# A nanobody against a DUF971 domain protein

A phenylalanine near the target's N-terminus marks this site, lying against the nanobody's framework while CDR3 runs along the neighbouring strand. The target is a DUF971 domain-containing protein from an Acidimicrobiia bacterium. All structures and binding effects here come from prediction, so they are plausible estimates and not measurements.

Target sequence: MSTFPQRIEVNEGTRVDITWDDGTETSYPARQLRVACMCAGCREPVGQAALQALLAGDDPITITETALVGGYALRFVFGPDGHGTGVYPLEDLRAMTESTAQ

Starting nanobody: QVQLQESGGGLVQAGGSLRLSCAASGRISSIAETAWFRQTPGKEREFVAAIDLKADTILYADSVKGRLTISRGNAKNTVSLQMNVLKPDDTAVYYCAAVELEGLTYDFYWGQGTQVTVSS

Backbone model:
Amino acid sequence: MSTFPQRIEVNEGTRVDITWDDGTETSYPARQLRVACMCAGCREPVGQAALQALLAGDDPITITETALVGGYALRFVFGPDGHGTGVYPLEDLRAMTESTAQ
Amino acid sequence: QVQLQESGGGLVQAGGSLRLSCAASGRISSIAETAWFRQTPGKEREFVAAIDLKADTILYADSVKGRLTISRGNAKNTVSLQMNVLKPDDTAVYYCAAVELEGLTYDFYWGQGTQVTVSS
């Protein structure tokens, strides 16, 4: 079966829900997505330190914007830090929920 | 609420050309993007090309750059895929997709597909 989405929605700003064309549904907490960001900045020590400071704070991690990149990937803008440089291929999002590790 | 119909598929010799069309009907005013995907049996659906209907920006998969061209068709509410220098590896069912965006929610609509077969 195909692994492409039929519906993608952001619920309460804290969760992304995807209904796939094979009928399965997956859900991604915004916090999990923020931790999983693979952008160049997040790979640097200063970017990781900023992430750890964010995670230690009291504010919930949210998604404030989404963009579909060419039908194959999503980009999110996170709050409260405004981070928006990560790209999440749909294929990788599907594989992410099949793992119990972050 | 959005219906898509592909046409233009068929059998062609390697090195040949085909032109696919996708006609959209229904509540099409909310459609933000139209794309082509393809699928061979036993494999996952592969992105081919997309056109952002508001910005008129276009994106291609690397495997098809320079050979396939997506464009708005001459007929109302159509998008075309011109396929040149076809290879046996291009053999697949080609699907048109439309993407509706409302708020932060994406809904995807798919056509029935049209078979393209490239023989050597």
């Amino acid at each position: 079966m195909s692994t492409f989405p039929q519906r993608i929605e952001v619920n309460e700003g804290t969760r992304v829900d995807i209904t796939w064309d094979d009928g399965t549904e997956t859900s991604y907490p915004a916090r999990q997505l923020r931790v999983a960001c693979m952008c160049a900045g997040c790979r640097e020590p200063v970017g990781q330190a900023a992430l750890q400071a964010l995670l230690a704070g009291d504010d919930p991690i949210t998604i404030t914007e989404t963009a579909l990149v060419g039908g194959y990937a999503l980009r999110f803008v996170f709050g409260p830090d405004g981070h928006g440089t990560g790209v999440y291929p749909l294929e990788d999002l599907r594989a992410m929920t099949e793992s119990t590790a972050q | 609420q959005v219906q898509l119909q592909e046409s233009g598929g068929g059998l062609v010799q390697a090195g040949g050309s085909l032109r696919l069309s996708c006609a959209a009907s229904g509540r099409i005013s909310s459609i933000a993007e139209t794309a082509w995907f393809r699928q061979t049996p036993g494999k996952e659906r592969e992105f081919v090309a997309a056109i952002d209907l508001k910005a008129d920006t276009i994106l291609y998969a690397d495997s098809v750059k320079g050979r396939l061209t997506i464009s708005r068709g001459n007929a109302k509410n159509t998008v075309s895929l011109q396929m040149n220098v076809l290879k046996p590896d291009d053999t697949a069912v080609y699907y048109c997709a439309a993407v509706e965006l409302e708020g932060l929610t994406y809904d995807f609509y798919w056509g029935q597909g049209t078979q393209v077969t490239v023989s050597s």

Numbering is sequential along each chain, with no antibody scheme. That phenylalanine, target Phe4, meets binder Phe37, Arg45 and Trp110. Binder Tyr106 and Phe108 form backbone hydrogen bonds with target Ile8 and Gln6, and both also touch target Leu68. The starting nanobody is the first working design.

## CDR3 along the target strand

Changing binder Phe108 to Ser is expected to hurt. Serine keeps the backbone pairing with target Gln6, bonds to the Pro5 backbone and touches Phe4, but loses the ring's packing on Pro5, Gln6, Ile8 and Leu68. Polar bonds apparently cannot replace that largely hydrophobic contact.

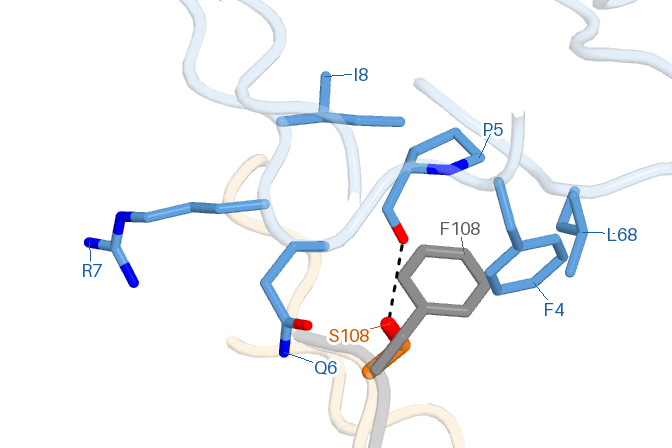
Binder Phe108 to Ser near target Pro5, Gln6, Ile8 and Leu68, with the old side chain gray, the new one orange and target residues blue. Dashes in these pictures mark polar contacts in a single prediction; a bond that most other predictions lack is treated as absent in the text.

With Leu104 to His and Phe108 to Asp, predicted affinity falls sharply. No reliable bound arrangement emerges. The leucine lay against target Val10 and Glu65, and a charge in place of the ring beside Ile8 is plausibly costly, but the two effects cannot be separated.

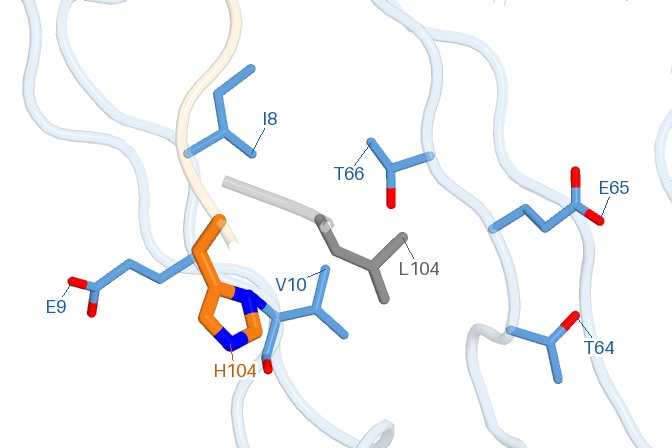
Binder Leu104 to His near target Val10 and Glu65.

Ala32 to Ile in CDR1, together with Phe108 to Tyr, comes out ahead in the prediction. Tyrosine retains the Gln6 pairing and the packing on target Pro5, Gln6 and Ile8, trades Leu68 for Phe4 and Gly71, and hydrogen-bonds to the Gly71 backbone. Position 32 has no consistent target contact either way. The added hydroxyl is an attractive explanation, though it is not tested alone. Both edits enter the working design.

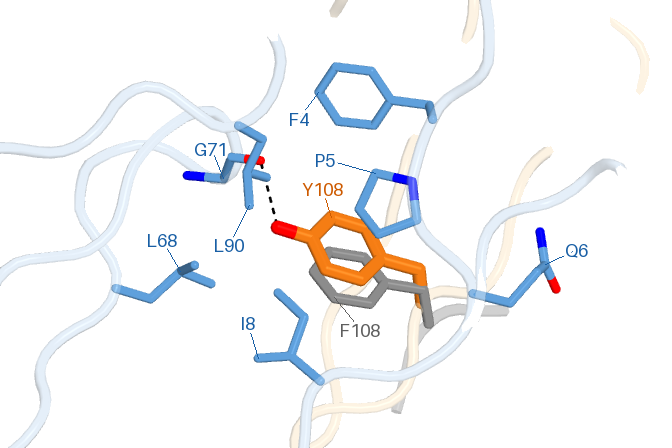
Binder Phe108 to Tyr among target Phe4, Pro5, Ile8 and Gly71.

A design with Tyr106 to Val and Tyr108 to Arg is predicted to bind much worse. Both backbone pairings survive, but valine touches only target Ile8, giving up Thr66 and Leu68, and arginine loses the ring's packing and the Gly71 bond. Strand pairing alone seems insufficient.

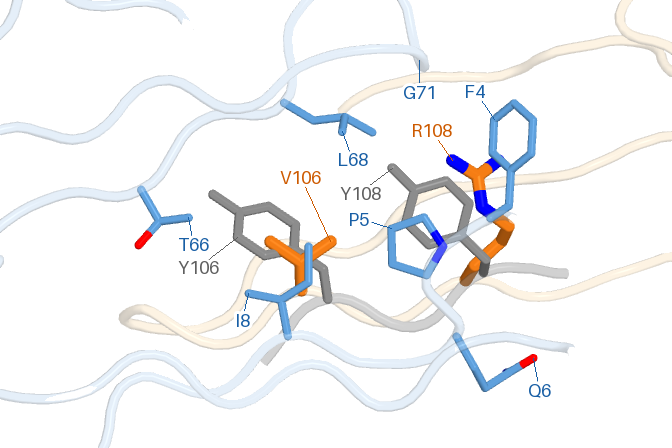
Binder Tyr106 to Val and Tyr108 to Arg near target Gln6, Ile8, Leu68 and Gly71.

Val99 to Ile with Asp107 to Tyr leaves predicted affinity about level. Isoleucine touches target Leu68 as valine did, while tyrosine replaces a salt bridge to target Arg7 with packing against it. That may be an even trade, and neither edit is kept.

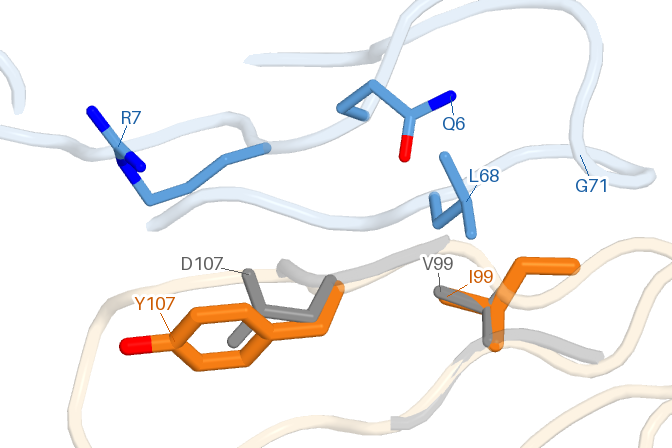
Binder Val99 to Ile and Asp107 to Tyr near target Leu68 and Arg7.

Val99 to Ala and Tyr108 to Pro put the design far behind in the prediction. The model finds no convincing complex. Alanine offers less surface to target Leu68, and proline lacks both the aromatic ring and the backbone NH used in strand pairing, so either edit could contribute.

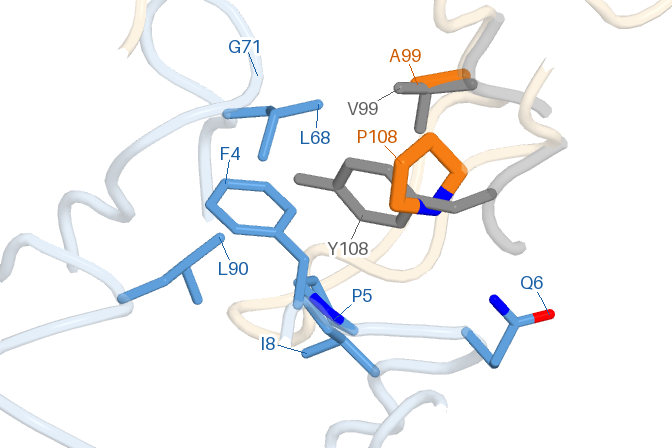
Binder Val99 to Ala and Tyr108 to Pro, overlaid on the earlier design's pose, near target Gln6, Ile8 and Leu68.

## CDR1 and the positions around Tyr106

Ile31 to Leu makes no appreciable difference to predicted binding. Neither side chain holds a contact with the target, and the working design keeps isoleucine.

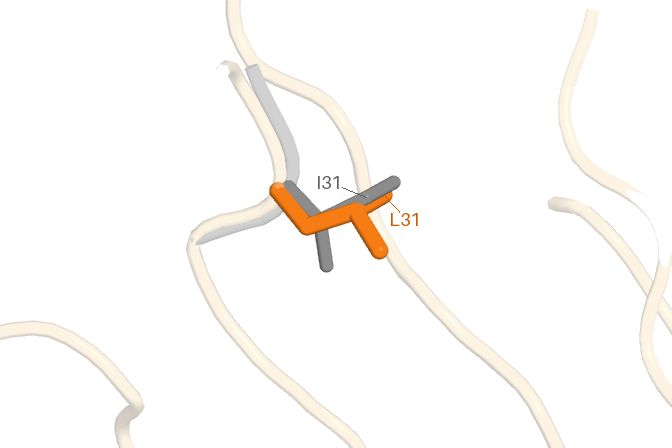
Binder Ile31 to Leu, with no target residue close enough to draw.

Combining Thr105 to Glu with Tyr108 to Gln is expected to hurt badly. The binding mode becomes uncertain. Threonine rested on target Arg7, where glutamate could pair with the positive charge, but target Glu9 is also nearby. Glutamine removes the ring at 108, a plausible but unproven cause.

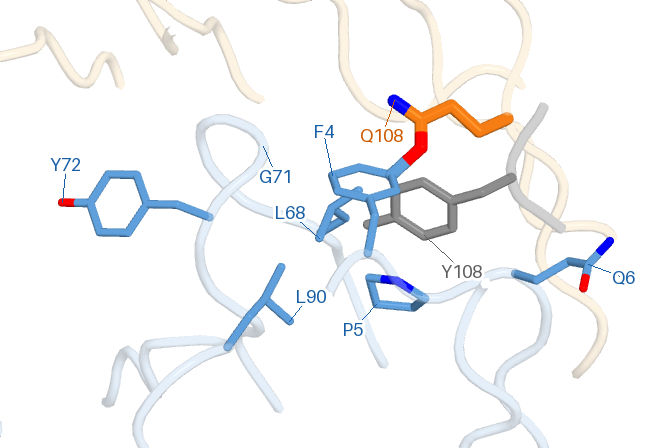
Binder Tyr108 to Gln near target Phe4, Pro5, Gln6 and Gly71.

Predicted affinity falls steeply with Leu104 to Ser and Tyr108 to Asp. Again there is no dependable complex to inspect. Leu104 was holding target Val10 only through its backbone, whereas Tyr108 supplied broad packing and the Gly71 bond.

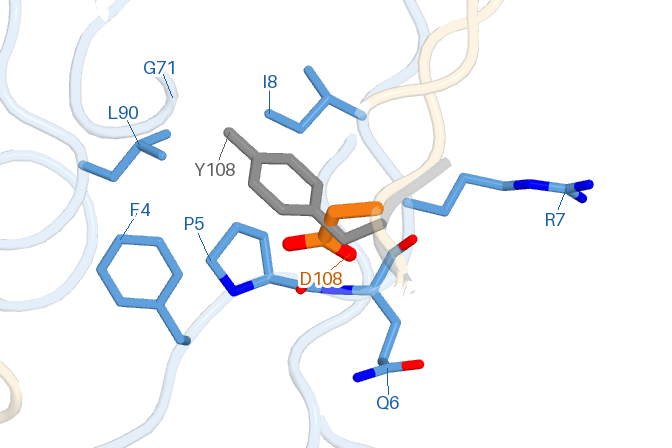
Binder Tyr108 to Asp, overlaid on the earlier design's pose, near target Pro5, Ile8 and Gly71.

Leu104 to Ser on its own is predicted to bind better. Serine keeps the backbone pairing with target Val10 and adds a side-chain hydrogen bond to that residue's backbone. A small hydroxyl seems to suit this strand edge, and Ser104 joins the working design. The result also points to Asp108 as the cause of the preceding loss.

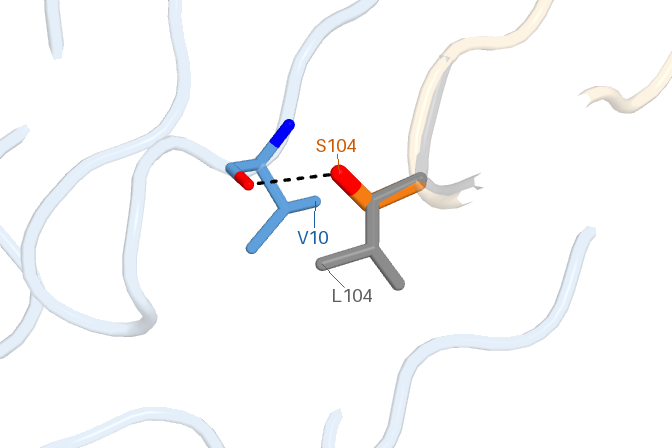
Binder Leu104 to Ser beside target Val10.

Ile31 to Leu, now alongside Ser104, comes out level in the prediction. The position still makes no lasting target contact, and the edit is not adopted.

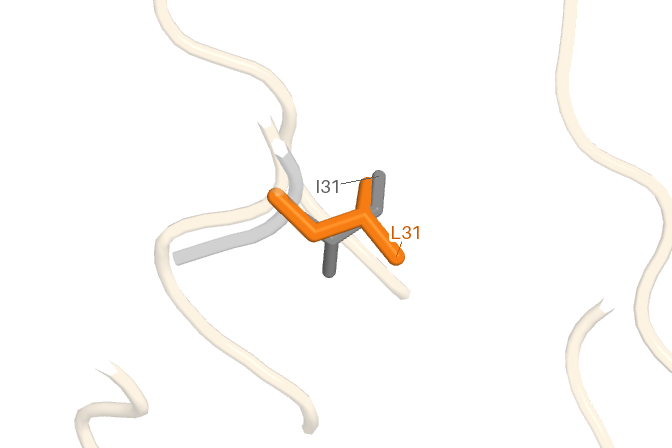
Binder Ile31 to Leu, with no target residue in drawing range.

## The glycine loop and the strand beside it

Predicted affinity rises with Glu33 to Thr and Thr105 to Ile. Thr33 still rests on target Gly70 but drops glutamate's bond to the Gly71 backbone, while binder Asp52 in CDR2 gains a bond to the Gly70 backbone. Ile105 lies on target Arg7 and Glu9, as threonine did. A shorter residue at 33 may let the loop settle closer, and isoleucine may cover the two long side chains better. Their shares are unknown, and both are carried forward.

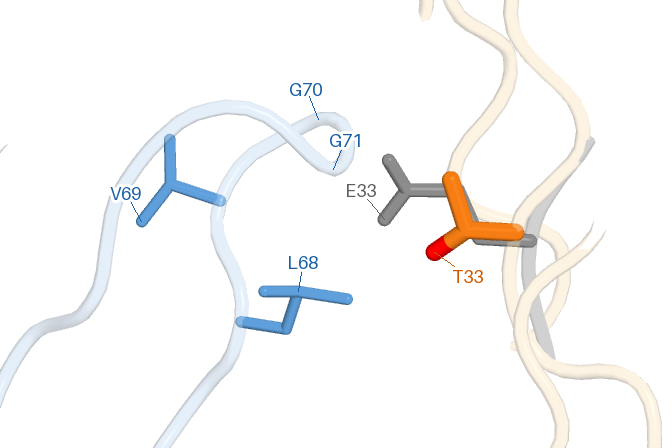
Binder Glu33 to Thr beside target Leu68, Val69, Gly70 and Gly71.

Ile32 to Arg comes out behind in the prediction. In the working design, Ile32 has come to rest on target Leu68, a contact arginine does not maintain. Binder Thr33 and Asp52 also lose hold of target Gly70, suggesting that the hydrophobic contact helps seat this region.

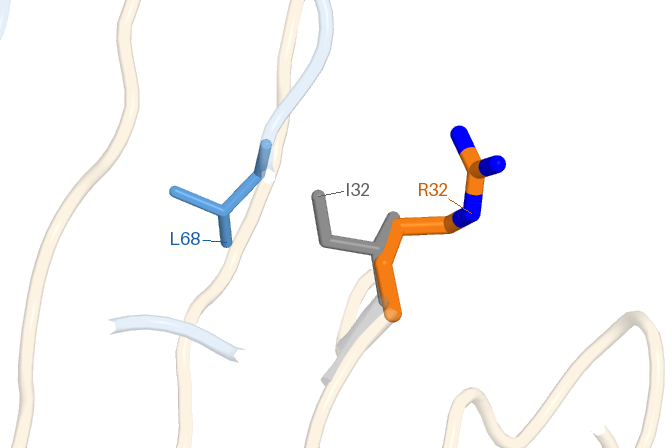
Binder Ile32 to Arg beside target Leu68.

The pair Thr33 to Val and Ser104 to Gly is predicted to bind worse. Valine only grazes target Gly70 and its neighbours, and the bond from binder Asp52 disappears. Glycine loses both hydrogen bonds to target Val10. Each edit removes a hydroxyl, and either might account for the decline.

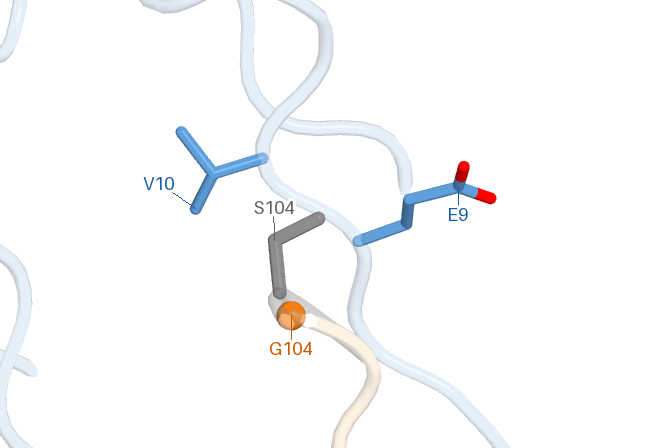
Binder Ser104 to Gly beside target Glu9 and Val10.

Ala35 to Leu with Tyr108 to Trp is expected to hurt considerably. Leucine presses on target Gly71, where alanine merely brushed Gly70. Tryptophan keeps the Gln6 pairing and reaches target Ile8 and Leu68, but loses the Gly71 bond. Binder Thr33 and Asp52 let go of Gly70, so the combined bulk may displace the loop.

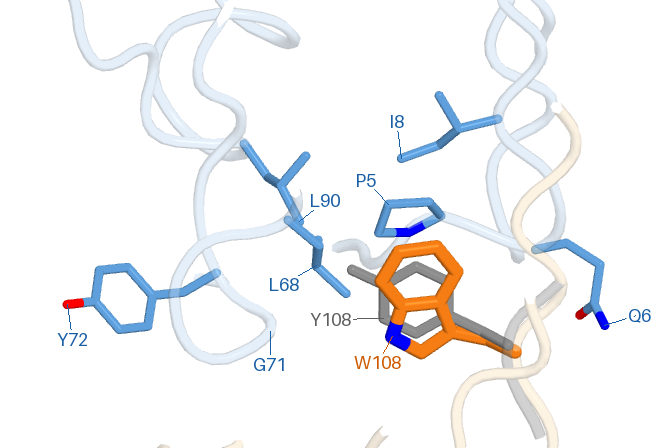
Binder Tyr108 to Trp among target Pro5, Ile8, Leu68 and Gly71.

Tyr106 to Lys alone sends predicted affinity far down. Lysine keeps the backbone pairing with target Ile8 and touches Leu68, but no longer packs on Ile8 or Thr66. Binder Ser104 and Asp52 also lose their side-chain bonds to the target. A flexible, charged chain appears a poor substitute for a ring spanning the two strands.

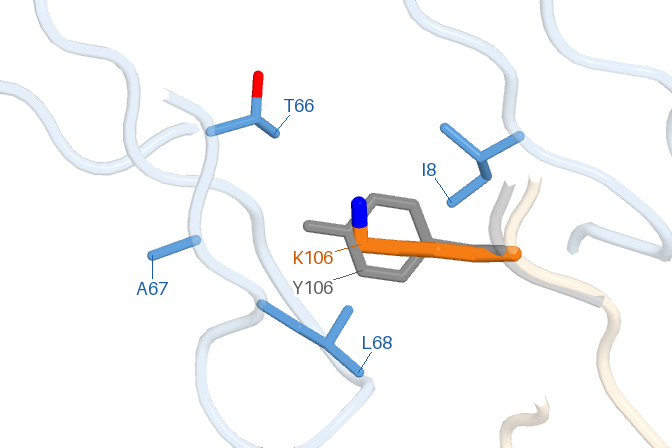
Binder Tyr106 to Lys near target Ile8, Thr66 and Leu68.

## The whole interface

The best design carries Ala32 to Ile, Glu33 to Thr, Leu104 to Ser, Thr105 to Ile and Phe108 to Tyr. It is predicted to bind far better than the starting nanobody, and its interface is modelled with confidence.

Final nanobody: QVQLQESGGGLVQAGGSLRLSCAASGRISSIITTAWFRQTPGKEREFVAAIDLKADTILYADSVKGRLTISRGNAKNTVSLQMNVLKPDDTAVYYCAAVELEGSIYDYYWGQGTQVTVSS

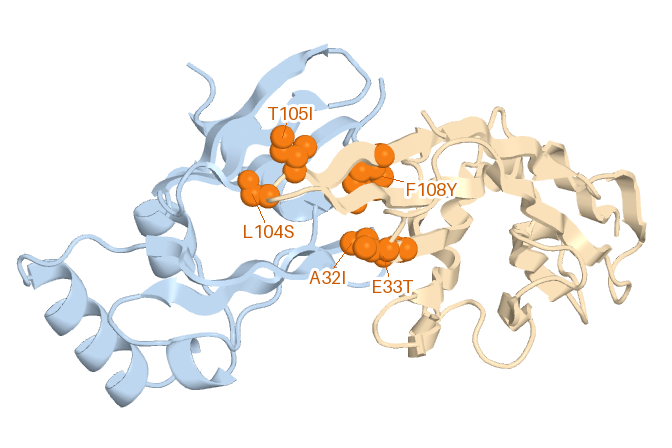
The final complex, with the target pale blue, the binder pale orange and side chains that differ from the start as orange spheres.

The predictions favor a CDR3 whose positions 104, 106 and 108 pair with the backbone of target Val10, Ile8 and Gln6. They favor serine at 104, tyrosine at 106 to cover target Ile8, Thr66 and Leu68, and tyrosine at 108 to pack on Pro5 and bond to Gly71. Between these, Ile105 and Asp107 face target Arg7, although the salt bridge appears replaceable.

Around that core, the favored arrangement has hydrophobic binder residues at 32 and 99 against target Leu68, compact residues at 33 and 35 beside the glycine loop, and Asp52 bonding to target Gly70. Framework Phe37, Arg45 and Trp110 hold target Phe4. The predictions argue against losing the ring at 106 or 108, placing a charge there or at 32, and enlarging 35 and 108 together.